Mutating a minibinder against an SRPBCC family protein

The target is an SRPBCC family protein from an unclassified Nocardioides, possibly one domain of it: MGTYVITSLVTVDRPADEVAAYLLDWTHDVEWRAAVTRFTVEPTGRAVRGQRLVEELRYAGLTFRTPTTVAEVSPLTARYTGGGRSMRVAGVRSVVALGPDRCEVRTRTELGPRGAMRLLAPLLVGSYRRADAADLRTLAARFAGATSARTS

The starting design is a 64-residue minibinder: QPPPEFDFSDMSLEELEALAEDIKELIEELEENGGGEESRKAIAILKRALRRIRFLASQQRQNQ

This is the structural model for those sequences.
């Protein structure tokens, strides 16, 4: 019944297609999302419709295993939906070009806690929002070595 | 005041028992993985809910 919506955004001083190639390939999530311990992607590689994703998170002393499926894909956007025993999940990742060497990464995640997780969600959602925003800053930092190219 | 979703009074016996089992599993995981402030708060919330759920389930069994 309760649904939590988490939105985050960050500016990246790189071309949108480069950032999208990284962001829309869930095999990279272990590199920039601090709580992800394993991410299984089948078929492996960049998002395609029907791709199966299994996220394993460790958060607040709990392990979350969340299967999802990629539902829609375009060059700069991928949508996914699914959920595990403890959580319904739907979301979208997108990149919006702001110029030839600059873009904005946007994420929206809808979380619907199930069962016992409904009791804990109010405790955990605030720190989840902060972690989500911090993870996007980590993503942007991976591209920061090219900030001198932003004038092009 | 707890949010409306913490009101267990509309749950069937089967739902109460399933929720109790989920809660027990989470408590065990949190106790096994130790010791942070957030984990301790989560355990307290879950134990309080478990006591109430067990009470309500017991009442329903007596009324059946």
């Amino acid at each position: 019944m309760g649904t939590y919506v988490i939105t985050s955004l960050v500016t990246v001083d790189r071309p949108a297609d480069e950032v999208a190639a990284y962001l829309l390939d869930w095999t990279h999530d272990v590199e920039w999302r601090a709580a992800v311990t394993r991410f299984t992607v089948e078929p492996t590689g960049r998002a395609v419709r029907g791709q199966r994703l299994v996220e394993e998170l460790r958060y607040a002393g709990l392990t979350f295993r969340t299967p999802t499926t990629v539902a829609e894909v375009s060059p700069l956007t991928a949508r996914y939906t699914g959920g595990g025993r403890s959580m319904r999940v739907a979301g979208v990742r997108s990149v919006v070009a702001l110029g030839p060497d600059r873009c904005e990464v946007r994420t929206r995640t809808e979380l619907g806690p199930r069962g016992a997780m409904r009791l804990l969600a109010p405790l955990l959602v605030g720190s989840y929002r902060r972690a989500d925003a911090a993870d996007l800053r980590t993503l942007a930092a991976r591209f920061a070595g090219a900030t001198s190219a932003r004038t092009s | 005041q707890p949010p409306p979703e913490f009101d267990f009074s509309d749950m069937s016996l089967e739902e109460l028992e399933a929720l109790a089992e989920d809660i027990k599993e989470l408590i065990e995981e949190l106790e096994e993985n130790g010791g942070g402030e957030e984990s301790r708060k989560a355990i307290a919330i879950l134990k309080r809910a478990l006591r109430r759920i067990r009470f309500l389930a017991s009442q329903q069994r007596q009324n059946q």

The site has two neighboring parts. A helical stretch of the target offers a hydrophobic surface made of A116, L119, L120, L123 and L124. Beside it, A60 and G61 form a loop that leads into a strand carrying L62 and T63, where backbone groups are available for hydrogen bonds. All structures and outcomes described here are computed, and none has been measured.

The binder has an N-terminal loop and two helices. In the loop, its F6 rests on target L119. Along helix 1, its L19, I23, L26 and L30 run from the target's helical stretch across to the strand, where binder E29 hydrogen-bonds to T63. Helix 2 sets A42, I45 and L46 against the target's leucines. Each variant is made from the best design so far, the baseline, and compared with it.

E38L/S39A is predicted to bind more tightly than the starting design. Binder E38 lies against target L124 and hydrogen-bonds to S127; leucine gives up that bond but reaches A60 and L123 as well as L124. Binder S39 hydrogen-bonds to the backbone of target A60, which alanine only grazes. Nonpolar packing seems to be worth more here than the polar bonds it replaces, though the share of each mutation is unknown. Both are carried into the new baseline.

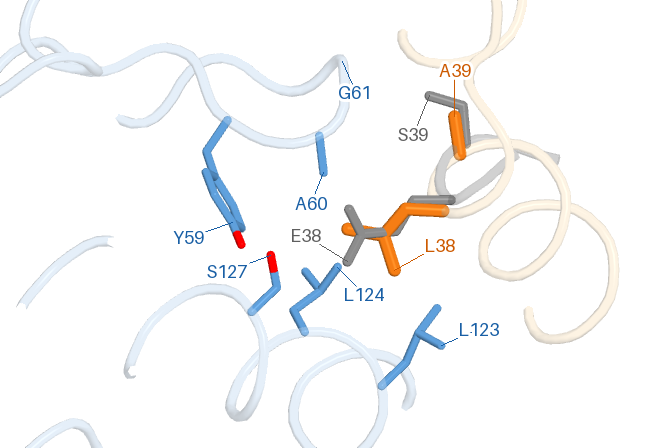
E38L/S39A near target A60, L123, L124 and S127, with old side chains in gray, new ones in orange and target residues in blue. The close-ups each come from a single predicted structure, whose polar contacts are dashed; only those that persist from model to model count as bonds in the text.

P3Y/F6N/A42V/A49L is predicted to be very harmful. In the baseline, binder F6 covers target R118 and L119, A42 and A49 meet L120 and L119 respectively, and P3 has no lasting contact. The variant cannot be placed reliably, so its contacts are unknown. Losing the ring at 6 and enlarging two interface alanines are both plausible causes.

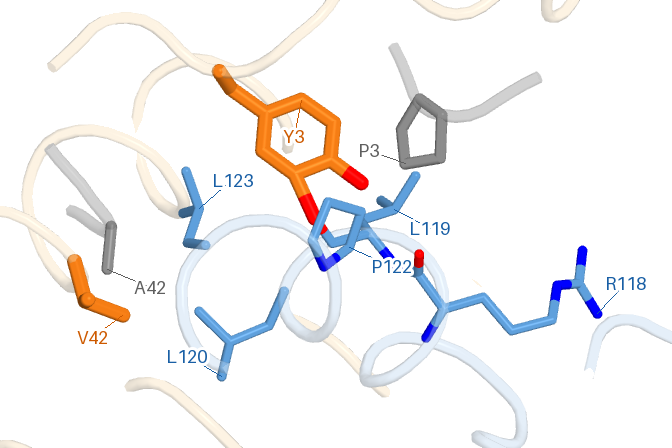
A42V and P3Y with target R118, L119, L120, P122 and L123.

P3D/D22Q/E29Y/L46Y is predicted to bind far more weakly, and no dependable binding mode emerges. The tyrosines replace binder E29, which bonds to target T63, and binder L46, which sits on L119 and L120. Large, rigid rings may fit neither place, but the other mutations could contribute.

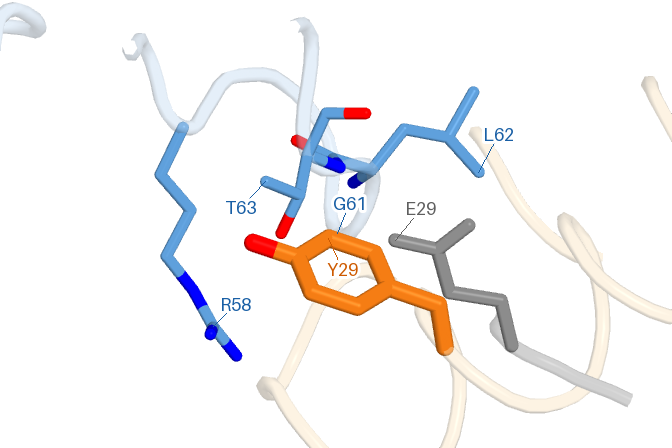
E29Y laid onto the earlier design's pose, beside target R58, G61, L62 and T63.

For L30F/N33S/I45L/L46Q, the prediction is much weaker binding. Baseline L30 lies over target G61 and L62, N33 hydrogen-bonds to R58 and the G61 backbone, and I45 and L46 share L119 and L120. The variant's position is uncertain, so one can only suppose that serine is too short for those bonds or that polar glutamine suits the leucine surface poorly.

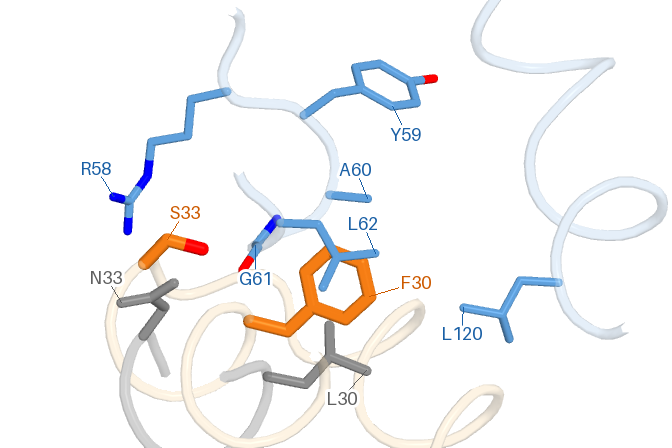
L30F/N33S superimposed on the earlier design's pose, with target R58, A60, G61, L62 and L120.

L19V/L26A/E29D/L30R is predicted to be strongly harmful. It shortens the helix 1 side chains that reach target G115, A116, M117 and T63, and puts a charge where binder L30 covers G61 and L62. There is no trustworthy complex to inspect, but helix 1 probably loses much of its fit.

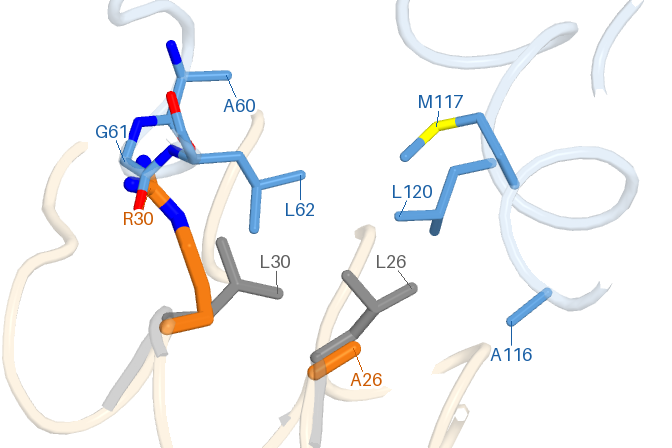
L30R and L26A laid onto the earlier design's pose, near target G61, L62, A116 and M117.

With P3I/N33Q/L38I/L46F, the binder is predicted to bind far more weakly. The mutations lengthen the amide that bonds to target R58 and G61, reshape the side chain against A60, L123 and L124, and add bulk over L119 and L120. Each keeps its chemical class, which suggests that shape matters, although the placement is too uncertain to show where.

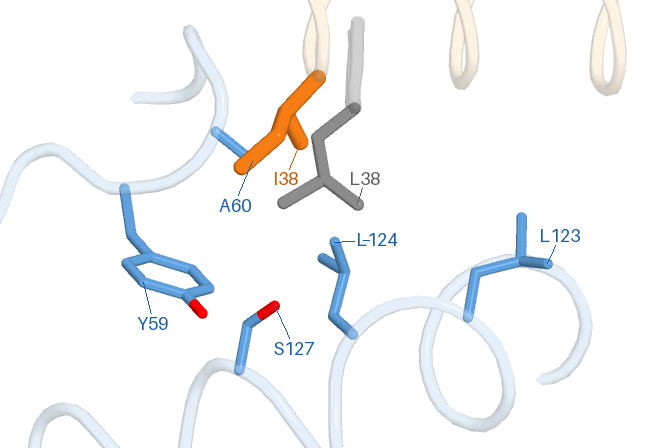
L38I with target Y59, A60, L123, L124 and S127.

E5P/L26M/E29I/L38I is predicted to be harmful. Isoleucine at binder 29 loses both the packing on target L62 and the hydrogen bonding to T63. At 38 it keeps A60 and L123 but lets go of L124. Binder M26 retains target A116 and exchanges M117 for L120, while P5 loses a glancing contact with R118. Elsewhere, binder P3 finds target Y4, but L19 leaves A116 and L30 leaves G61. The looser hold on the strand is a likely part of the cost.

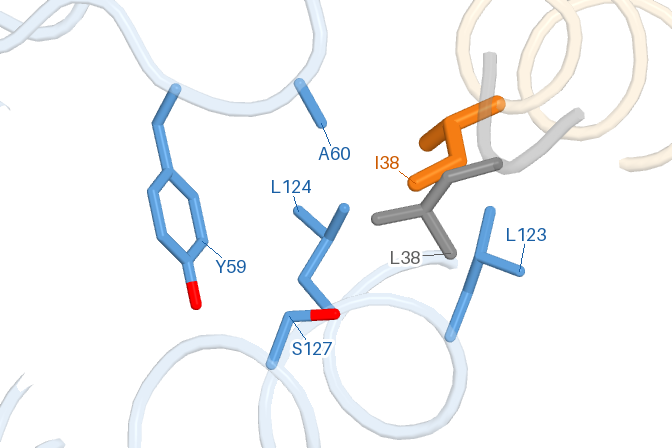
L38I beside target A60, L123 and L124.

I23P/L38V is predicted to bind much more weakly. Binder position 23 moves from target L119 to A116, and valine at 38 keeps only L123. Binder D22 settles on target A116, but L19, L26 and I45 lose A116, M117 and L123 respectively. Proline lacks the backbone NH that a helix uses for hydrogen bonding, so a distorted helix 1 may compound valine's shorter reach.

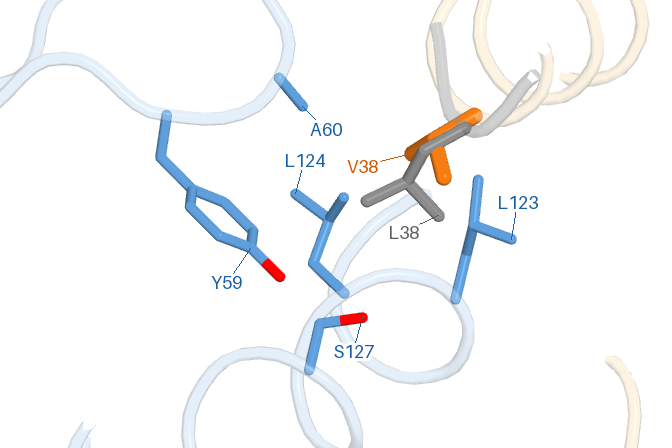
L38V with target A60, L123, L124 and S127.

P3M/D22V/N33Q/L38V is predicted to be very harmful, and its position on the target is unresolved. Baseline D22 only brushes target R85, G115 and A116, whereas N33 bonds to R58 and G61 and L38 spans A60, L123 and L124. Disturbing the latter two could matter, as could placing valine, a poor helix former, in both helices.

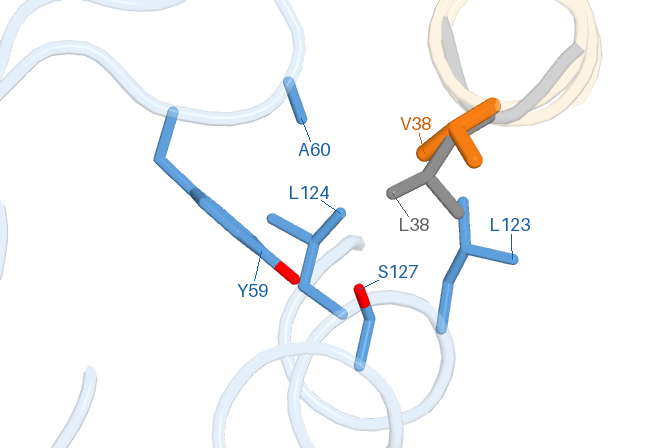
L38V laid onto the earlier design's pose, next to target A60, L123 and L124.

Much weaker binding is predicted for F6V/L26A/E29A/L30M. Binder V6 still meets target R118 and L119, but the alanines make no stable contact, giving up A116 and M117 at position 26 and L62 and T63 at 29. Binder M30 keeps target L62 without G61, and A116 passes from binder L19 to I23. The simplest reading is that the middle of helix 1 no longer reaches the target well.

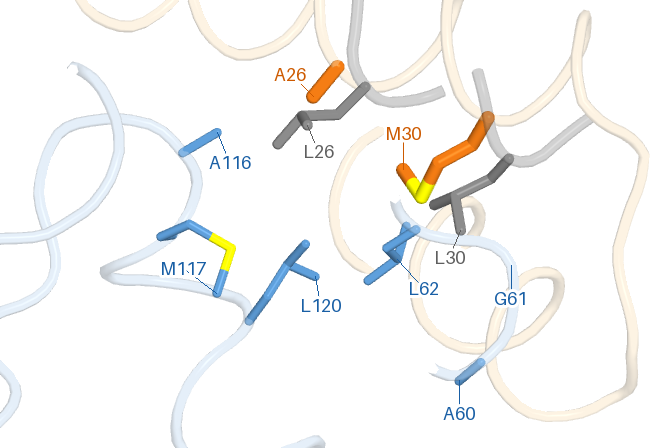
L30M and L26A with target G61, L62, A116, M117 and L120.

F6Y/E29Q/R52E/Q62E is predicted to be helpful. Binder Y6 preserves the ring's packing on target R118 and L119, and now also touches G115 and hydrogen-bonds to its backbone, as the added hydroxyl allows. Binder Q29 keeps target L62 and the bond to the T63 backbone, losing the one to its side chain. Binder positions 52 and 62 have no steady contact before or after. The tyrosine is an attractive explanation, but it is not tested alone, and the altered charge may also count. All four mutations join the baseline.

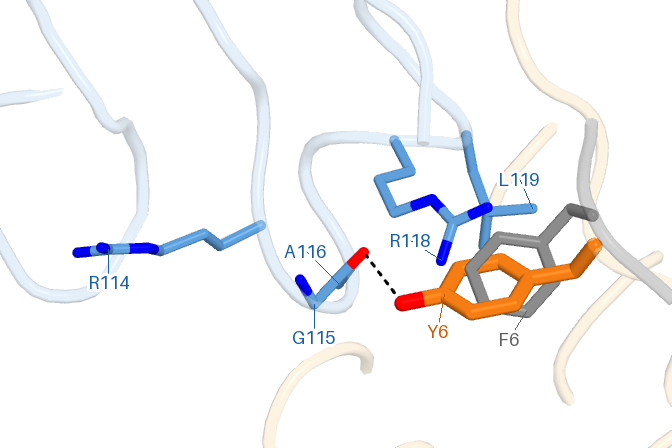
F6Y with target R114, G115, A116, R118 and L119.

I45V/A49D is predicted to bind more weakly than this new baseline. Binder I45 spans target L119, L120 and L123, while valine, one carbon smaller, merely skims L119. Aspartate at 49 presses on L119 more than alanine does, but offers a carboxylate to a hydrocarbon surface. Either change could outweigh the hydrogen bond that binder N33 regains with the target G61 backbone.

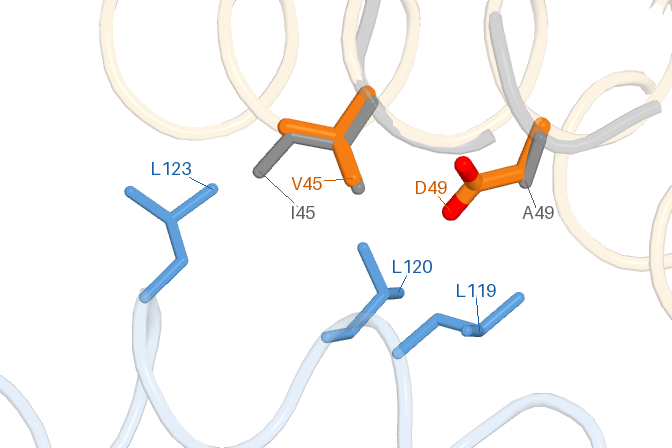
I45V/A49D with target L119, L120 and L123.

K24I/I45V is predicted to be harmful. Binder position 24 has no stable target contact with either side chain, and V45 again falls short, only grazing target L119 and L123. Together with the previous variant, this points to lost packing at 45, although an effect of K24I on the binder itself cannot be excluded.

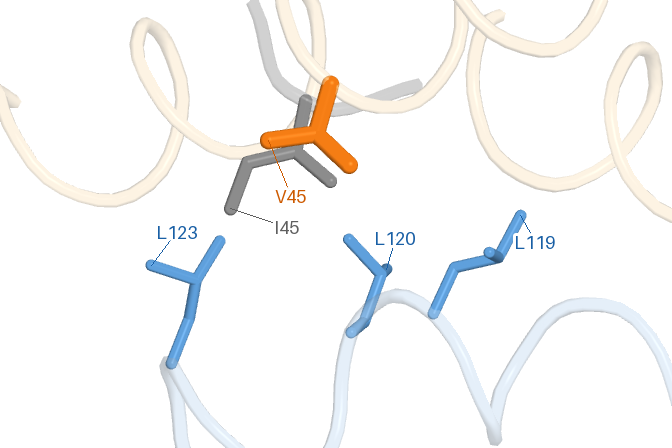
I45V beside target L119, L120 and L123.

P3F/P4Q/N33H/A42V is predicted to bind far more weakly. In the current baseline, binder P3 rests on target P122 and P4 brushes G2, Y4 and R118; neither replacement holds on. Binder position 33 switches from target G61 to R58, bonding through its own backbone. V42 adds target L123 to L120, yet binder I45 loses L119 and L120, and L26 loses A116. Valine may be wedging its neighbors off the surface, one possible cause among several.

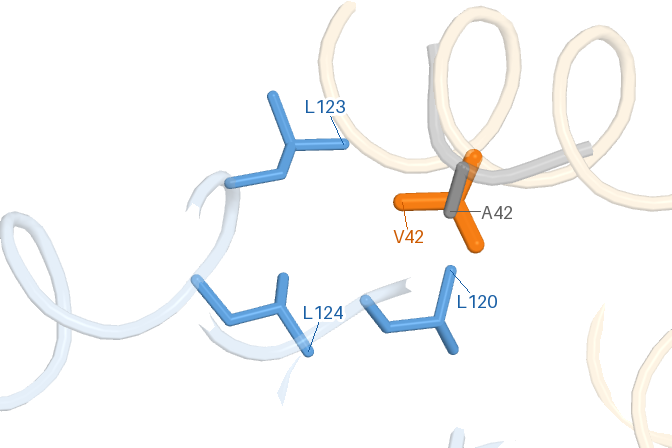
A42V with target L120, L123 and L124.

The combination P3E/I23V/L26M/A39L is predicted to be very harmful. The binder shifts on the target: E3 loses P122, V23 trades L119 for a faint touch on A116, M26 swaps M117 for L120, and L39 loses alanine's slight contact with A60. Binder Y6, though unchanged, comes away from target G115 and R118. New contacts from binder N33 to the G61 backbone and from L38 to L120 apparently do not compensate.

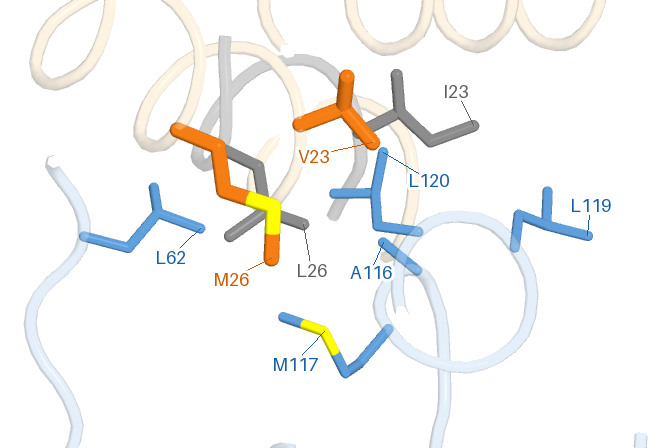
L26M and I23V with target L62, A116, M117, L119 and L120.

Q1E/P3L/D22E/K41A is predicted to be harmless, with binding about the same, and the baseline stays. The longer binder E22 lies against target G115 and A116 and hydrogen-bonds to the A116 backbone, where aspartate hardly reaches. Binder A41 touches target L123 as lysine does. Against that, position 1 loses light contacts with target T3 and Y4, position 3 loses P122, and L46 leaves L119. Gains and losses may simply cancel.

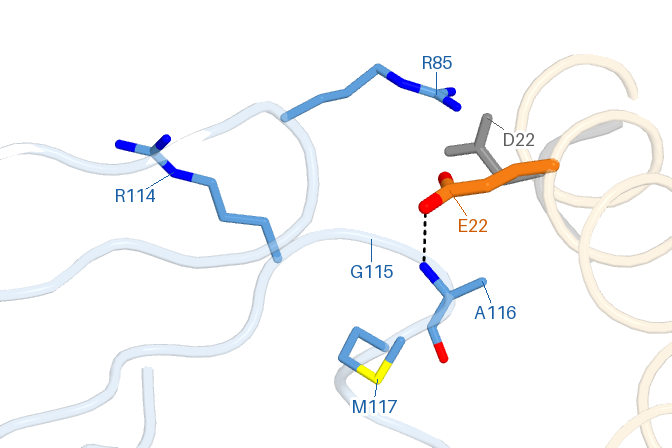
D22E with target R85, R114, G115, A116 and M117.

The best design overall carries F6Y/E29Q/E38L/S39A/R52E/Q62E. It is predicted to bind more tightly than the start, and its interface is modelled with confidence.

Its sequence is: QPPPEYDFSDMSLEELEALAEDIKELIEQLEENGGGELARKAIAILKRALREIRFLASQQRENQ

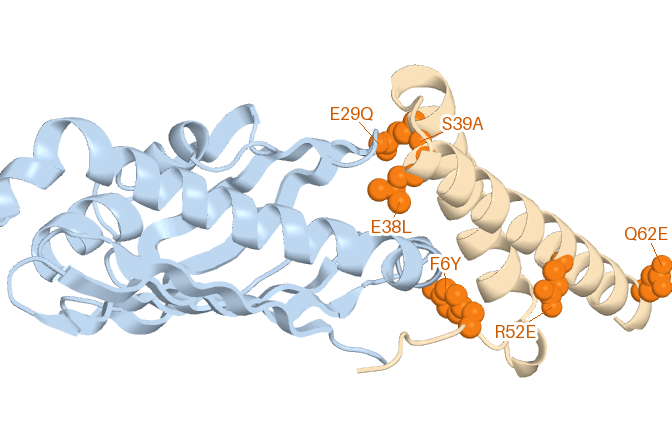
The final complex, with the target in pale blue, the binder in pale orange and side chains that differ from the start as orange spheres.

For this target, the predictions favor a closely fitted hydrophobic face with hydrogen bonds to the target backbone at its edges. On binder helix 2, that means leucine at 38 bridging target A60, L123 and L124, a small alanine at 42, and I45 and L46 over L119 and L120. On helix 1, it means full-length aliphatic side chains at 19, 23, 26 and 30. At the edges, tyrosine at binder 6 both packs and bonds to target G115, while glutamine or glutamate at 29 reaches T63. Binder positions 1, 3, 22 and 41 tolerate at least one joint change.

The predictions disfavor variants that shorten the core side chains, put isoleucine or valine at 38, enlarge 42 or 46, bring charged or polar groups onto the hydrophobic surface at 30, 46 or 49, or place proline within helix 1. These warnings come from combined mutations, so the overall pattern is better supported than the verdict on any single substitution.